How can a small protein grip a surface where aromatic rings lie among charged side chains and glycine-rich loops? This site on a DinB superfamily protein poses that problem for an 82-residue minibinder, which has to cover nonpolar patches while giving partners to the polar groups it takes out of water. All structures and binding outcomes here are computed rather than measured, and may be mistaken.

Target sequence: MTWTAPEFEPIPTPRVGDERIQLVGLLQTSRRCLLHKCSGLTAEQLATRAVPPSDLSLLGLIRHCADVERHWFRRRFLGEWATLPLLYEDGAGGKQSFTAVDPARAADDHATLVAEWAAVDEALAGRGPDDGYHDRNLGEVSLRWVYHHVVTEYQRHCGHADLLRERIDGVVGL

Starting binder: SKEVKKFAKELHLTAQDKKLSDKEVADRIKKFLKKNGSGDTMKELAKYLISANFLSVLEKDKDLKKQAGEEIKETKNNPLFN

The predicted pose of the binder on its target:
């Protein structure tokens, strides 16, 4: 059985529309950017720590970004801390998304990220950039800020993913 | 442990439902540690407390900060929580 990561084509960011349209679009662009860089690779390739001594792998980034979206959109912004556990991390400071990477789980971890996208999109339906919550640690936080934070996470990691992919099979990204 | 996970989850639900202050949360954590205490218990508990949105509680209480200092430091260096 030779599973390979599904093909994801990049999409452009929206250049027009109100702020909500542009924030949602930036998130969608960022999501597809990460999975585009994983397209066609085997589970073993995704799990490869291709830039030693770093623990980073493409599969680790998939796992990490699923928890980033879950944590920031659903747990923090929507307040689902107690009812919605993290997928891979067990608490503070851990790096289990990267250190516990298992190629046997690659298809499931990939599908989990895509499922988290759908769950986040559904949970945020009807919410606007000026909506906010009180974060016990950060104070008052707007959804605008949370979108930018998550987009920044994805784009930083897309840079990591470019170098990981290039080391794995020579494909050059941006 | 299951006891630590259960306490952290119930504390979060109670803190949300009753809108507990950081001090009230800290007091409940201290009661739990007194009843169930060990240094290993606090280390494990800190991981779940931080995941349950209680980093500020641990930082503001001098006794809890001392007991959980390594976990707090690790969290501040983890981009998932920043």
């Amino acid at each position: 059985m030779t599973w390979t990561a599904p093909e994801f084509e990049p999409i452009p960011t929206p250049r027009v529309g109100d702020e909500r349209i542009q924030l949602v679009g930036l998130l969608q662009t960022s999501r597809r950017c990460l999975l585009h860089k994983c397209s066609g690779l085997t589970a073993e390739q995704l799990a490869t720590r291709a830039v030693p001594p770093s623990d980073l792998s493409l599969l680790g980034l998939i796992r990490h970004c699923a928890d980033v979206e879950r944590h920031w959109f659903r747990r923090r912004f929507l307040g689902e801390w107690a009812t919605l556990p993290l997928l891979y991390e067990d608490g503070a400071g851990g790096k289990q998304s990267f250190t516990a990477v298992d190629p046997a789980r690659a298809a499931d971890d990939h599908a989990t990220l895509v499922a988290e996208w759908a769950a986040v999109d559904e949970a945020l339906a009807g919410r606007g950039p000026d909506d906010g919550y009180h974060d016990r640690n950060l104070g008052e936080v707007s959804l605008r800020w949370v979108y930018h934070h998550v987009v920044t996470e994805y784009q930083r990691h897309c840079g990591h993913a470019d170098l990981l992919r290039e080391r794995i099979d020579g494909v050059v990204g941006l | 442990s299951k006891e630590v996970k259960k306490f952290a989850k119930e504390l979060h639900l109670t803190a949300q439902d009753k809108k507990l202050s950081d001090k009230e949360v800290a007091d409940r954590i201290k009661k739990f540690l007194k009843k169930n205490g060990s240094g290993d218990t606090m280390k494990e508990l800190a991981k779940y407390l931080i995941s349950a949105n209680f980093l500020s509680v641990l930082e503001k209480d001098k006794d809890l900060k001392k007991q959980a200092g390594e976990e707090i430091k690790e969290t501040k260096n983890n981009p998932l929580f920043n």

Initially, binder Asn53 and Ser56 hydrogen-bond to target Asn137, binder Asp22 pairs with target Arg136, and binder Leu80 and Phe81 lie against target His71. Each variant mutates the incumbent, the best binder so far.

What happens on changing valine 25 to leucine, tyrosine 48 to lysine, asparagine 53 to glutamine and asparagine 78 to tyrosine? The variant is predicted to bind far more weakly. It has no reliable placement, but the original loop asparagines hydrogen-bond to target Asn137 and Gly94, and larger replacements may spoil that geometry.

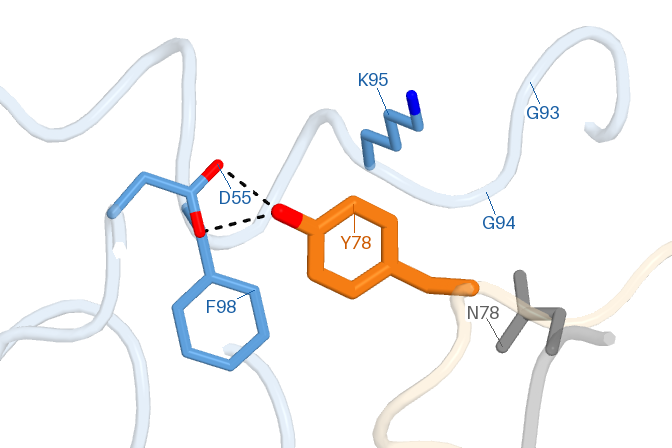
Asparagine 78 to tyrosine near target Gly94 and Lys95, with the old side chain gray, the new one orange and target residues blue. These views use one predicted model apiece and draw its polar contacts as dashes; the discussion ignores those that don't recur across predictions.

How about leucine 20 to glutamate, alanine 52 to leucine, asparagine 53 to tryptophan and asparagine 82 to phenylalanine? This combination comes out far behind in the prediction, with its docking uncertain. Tryptophan may be too bulky for the space beside target Trp81 and Asn137, though any of the mutations could contribute.

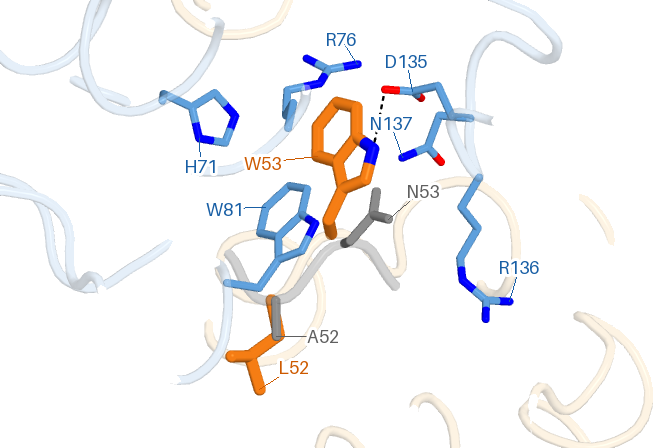
Asparagine 53 to tryptophan and alanine 52 to leucine, near target Trp81 and Asn137.

What follows from histidine 12 to alanine, asparagine 53 to aspartate and phenylalanine 81 to lysine? A weaker binder is expected. The new contacts are unresolved, but the mutations remove rings that rest on target Trp81 and His71 and replace a neutral amide with a charge.

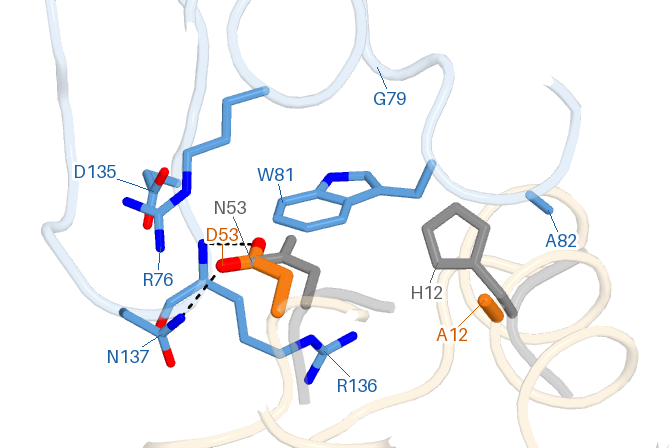
Asparagine 53 to aspartate and histidine 12 to alanine, near target Trp81 and Asn137.

What does asparagine 53 to arginine do alone? It is predicted to impair binding severely, and no dependable complex emerges. This isolates the loop position, suggesting that a short, neutral amide fits against target Trp81 and Asn137 where a long cation cannot.

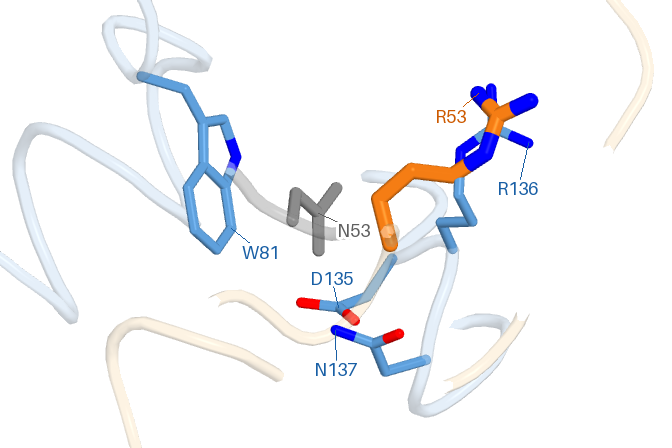
Asparagine 53 to arginine, overlaid on the incumbent's pose near target Trp81 and Asn137.

Does valine 57 to isoleucine, in helix 4, matter? By the model, the variant is less likely to bind, and its placement is uncertain. Valine only grazes target Arg136, so the contacts do not explain the result.

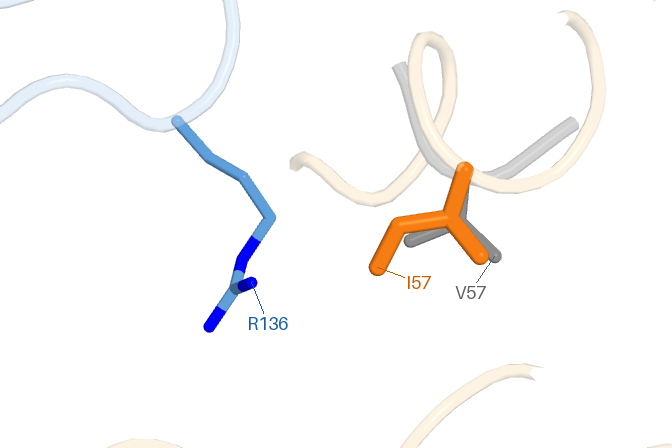
Valine 57 to isoleucine beside target Arg136.

How does leucine 55 to threonine, in the same helix, fare? It is predicted to bind more tightly and becomes the incumbent. The backbone hydrogen bond to target Asn137 persists, so the smaller, polar side chain may act indirectly. Binder Asn53 gains a hydrogen bond to target Arg76, binder Tyr48 meets target Gly91, and binder Ser51 shifts its hydrogen bonding from target Arg75 to Gly91.

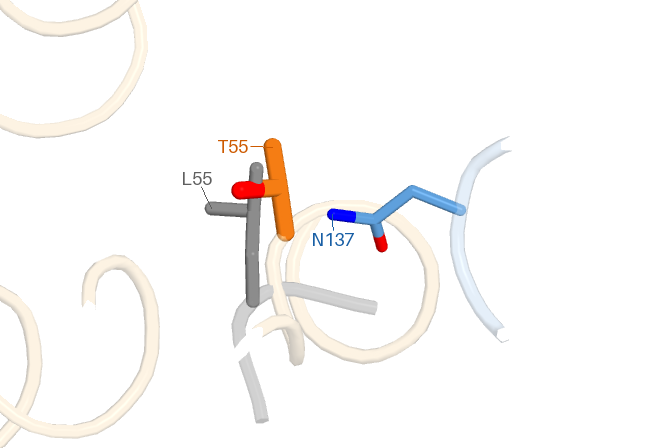
Leucine 55 to threonine beside target Asn137.

What about phenylalanine 54 to aspartate with proline 79 to glutamate? The pair is expected to make a much weaker binder, with no trustworthy pose. A ring that lay against target Arg136 disappears, and the rigid loop proline gives way to an acid that target Glu153 might repel.

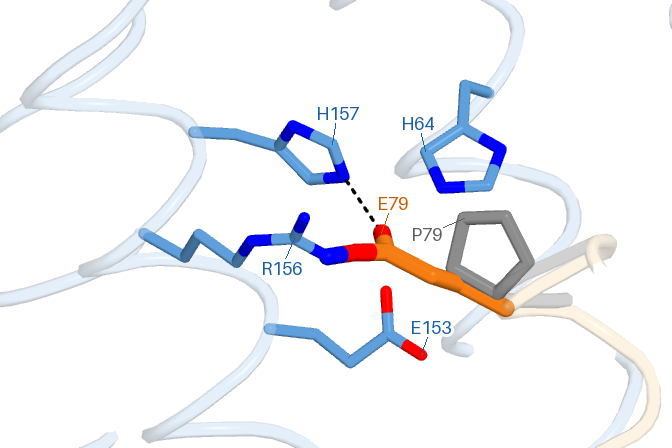
Proline 79 to glutamate near target His64, Glu153 and Arg156.

Where do serine 51 to alanine and alanine 52 to methionine, in helix 3, leave the design? It comes out ahead in the prediction, and both mutations are kept. Binder Ala51 gives up a hydrogen bond but still touches target Gly91, while binder Met52 and Leu13 now settle against target Trp81. Better nonpolar cover for that ring is a plausible cause.

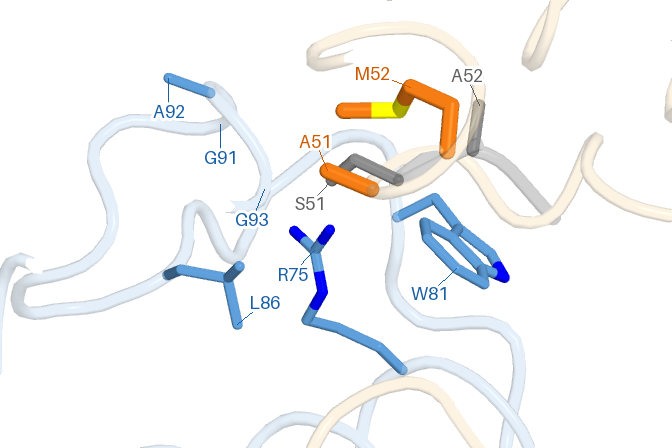
Serine 51 to alanine and alanine 52 to methionine, near target Trp81 and Gly91.

What is the effect of glycine 69 to proline in helix 6? It is predicted to impair binding. Neither residue holds a lasting contact with the target, so the interface offers no explanation.

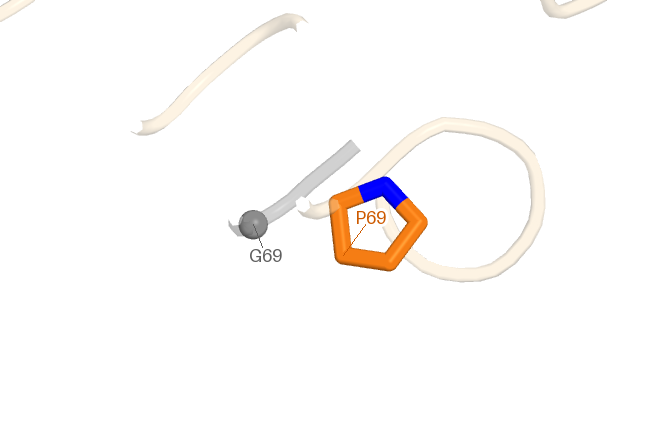
Glycine 69 to proline, with no target residue close enough to draw.

How do lysine 9 to leucine, glutamine 16 to glutamate, phenylalanine 54 to leucine and glutamine 67 to leucine fare together? The variant is expected to be a stronger binder and takes over as incumbent. In helix 1, Leu9 rests on target Trp81 and Glu16 brings a complementary charge near target Arg136; either could help. Binder Leu54 has less contact with that arginine than phenylalanine had, and binder Leu67 stays off the interface.

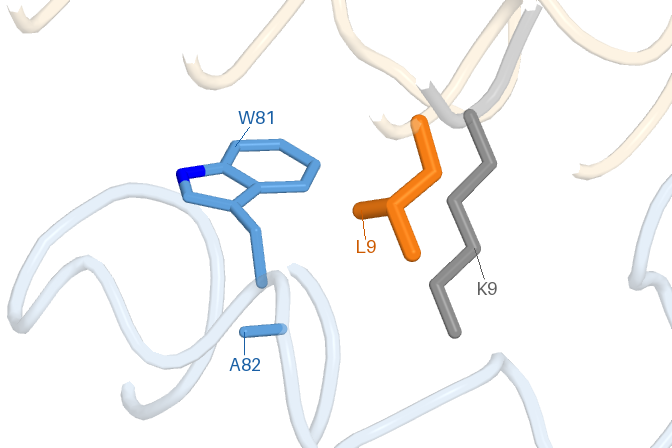
Lysine 9 to leucine near target Trp81 and Ala82.

What comes of aspartate 22 to glutamate, tyrosine 48 to glutamine, glutamate 74 to lysine and asparagine 82 to serine? Weaker binding is predicted. The salt bridge to target Arg136 survives, and binder Ser82 gains a backbone hydrogen bond to target Arg76. Losses may outweigh this: the tyrosine no longer covers target Asp90 and Gly91, binder Lys5 loses its salt bridge to that aspartate, and binder Ser56 loses a hydrogen bond to target Asn137.

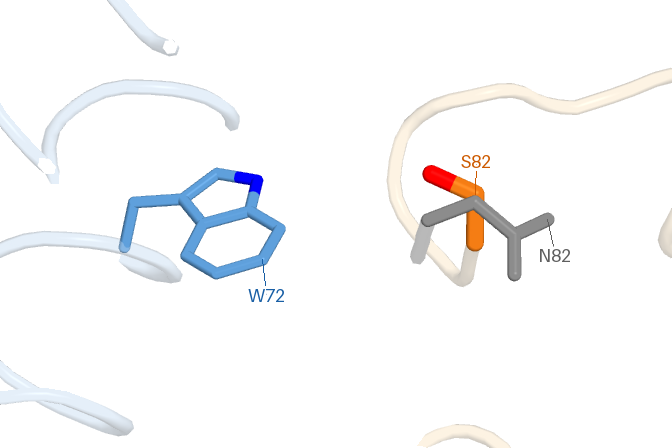
Asparagine 82 to serine beside target Trp72.

And histidine 12 to alanine, valine 25 to isoleucine, serine 56 to aspartate and leucine 80 to lysine? The model finds this variant far less likely to bind and cannot place it reliably. Charges replace both the serine bonded to target Asn137 and the leucine nestled against target Val68 and His71, probably at a cost, though no mutation is isolated.

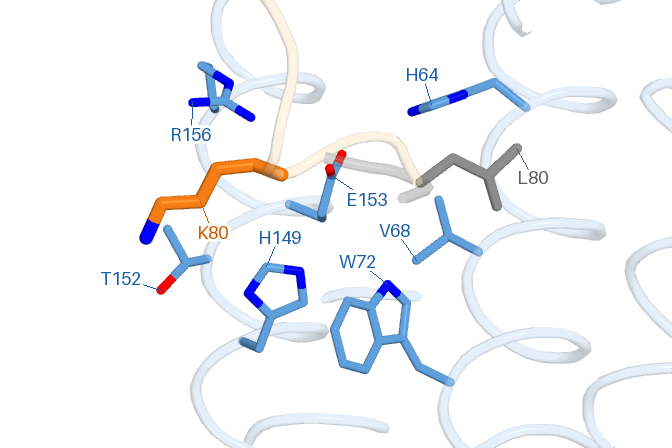
Leucine 80 to lysine, overlaid on the incumbent's pose near target Val68 and Trp72.

What does glutamate 74 to threonine do in helix 6? Predicted binding is about the same, so the incumbent stays. Threonine leans on target Lys95 where glutamate had no stable contact, apparently without net benefit.

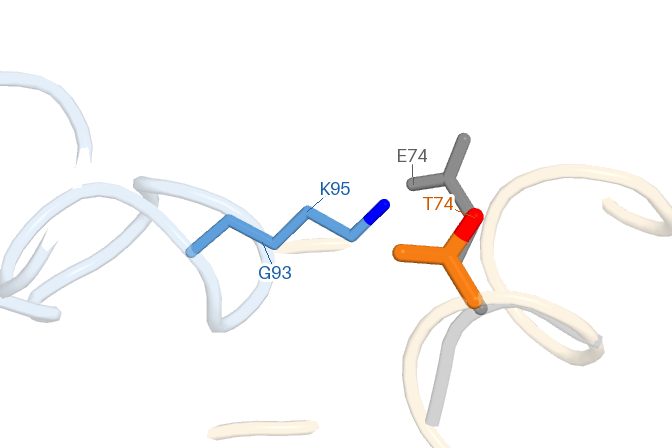
Glutamate 74 to threonine near target Gly93 and Lys95.

How does lysine 31 to serine, in helix 2, compare? It comes out roughly level in the prediction and is not kept. Neither side chain engages the target, which fits that result.

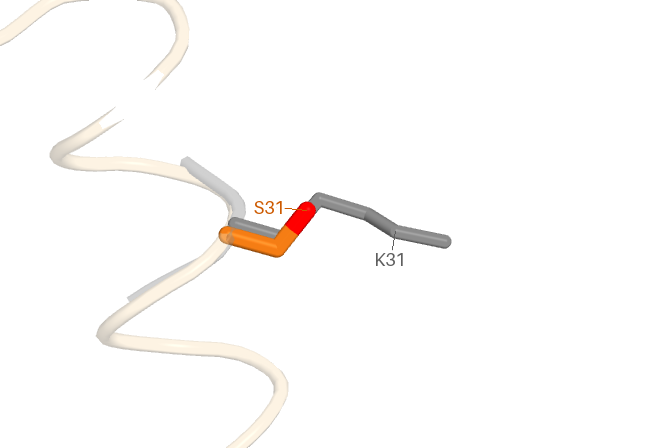
Lysine 31 to serine, with no target residue near enough to show.

What happens with glycine 69 to proline, threonine 75 to alanine and asparagine 77 to serine together? They are predicted to improve binding, and all are carried forward. None of these helix 6 positions steadily touches the target before or after, but binder Glu74 gains a salt bridge to target Lys95, perhaps through a shift of the helix. The proline alone fell behind in an earlier incumbent, so its effect may depend on context or be outweighed here.

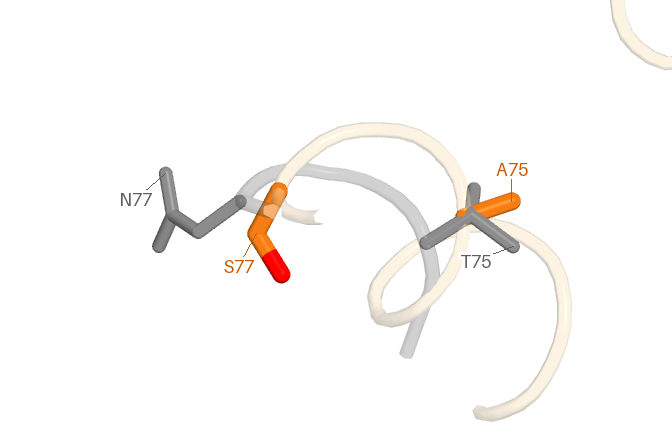
Threonine 75 to alanine and asparagine 77 to serine, with no target residue within drawing range.

What about tyrosine 48 to leucine, alanine 51 to leucine and proline 79 to asparagine? The variant is predicted to bind much more weakly. Binder Leu51 reaches target Leu86, but position 48 loses target Asp90, and position 79 loses its backbone hydrogen bonds to target Trp72 and His149 and its contact with Glu153. The salt bridge to target Lys95 also goes. Proline may hold the binder's tail in shape, though it is never mutated alone.

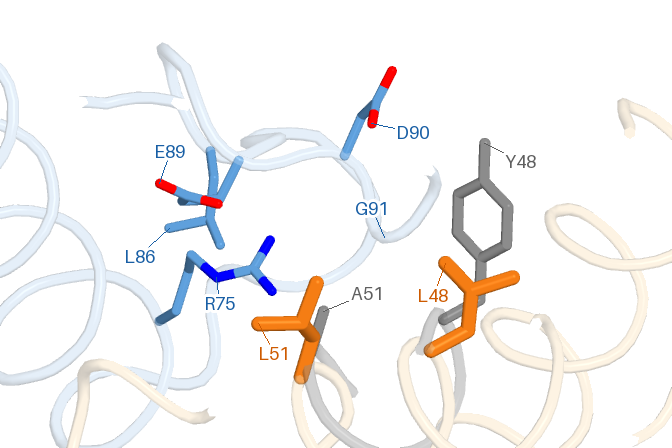
Alanine 51 to leucine and tyrosine 48 to leucine, near target Leu86, Asp90 and Gly91.

The best design overall, expected to be a far stronger binder than the start, carries Leu9, Glu16, Ala51, Met52, Leu54, Thr55, Leu67, Pro69, Ala75 and Ser77.

Its sequence: SKEVKKFALELHLTAEDKKLSDKEVADRIKKFLKKNGSGDTMKELAKYLIAMNLTSVLEKDKDLKKLAPEEIKEAKSNPLFN

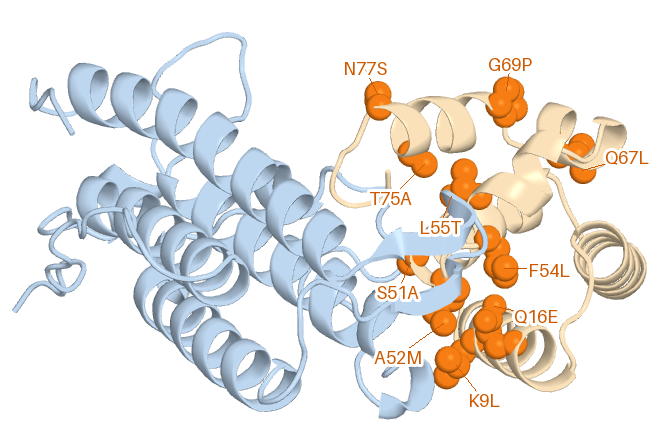
The final complex, with the target pale blue, the binder pale orange and side chains that differ from the start as orange spheres.

For this target, the predictions favor a binder that covers target Trp81 with His12 and a nonpolar Met52, and meets target Asn137 with small, neutral hydrogen-bonding residues, Asn53 and Ser56, with threonine nearby at 55. Complementary charges surround these contacts: binder Glu16 and Asp22 pair with target Arg136, binder Lys5 with target Asp90, and binder Glu74 with target Lys95. The binder's aromatic Tyr48 lies over target Gly91, while its nonpolar Pro79, Leu80 and Phe81 combine packing with backbone hydrogen bonds to target Trp72, His149 and Arg76.

The predictions disfavor replacing binder Asn53, most clearly with arginine, and enlarging Val57 to isoleucine. Less certainly, because those mutations come in groups, they argue against removing Tyr48 or Pro79 and against placing charges at binder positions 54, 56, 80 and 81.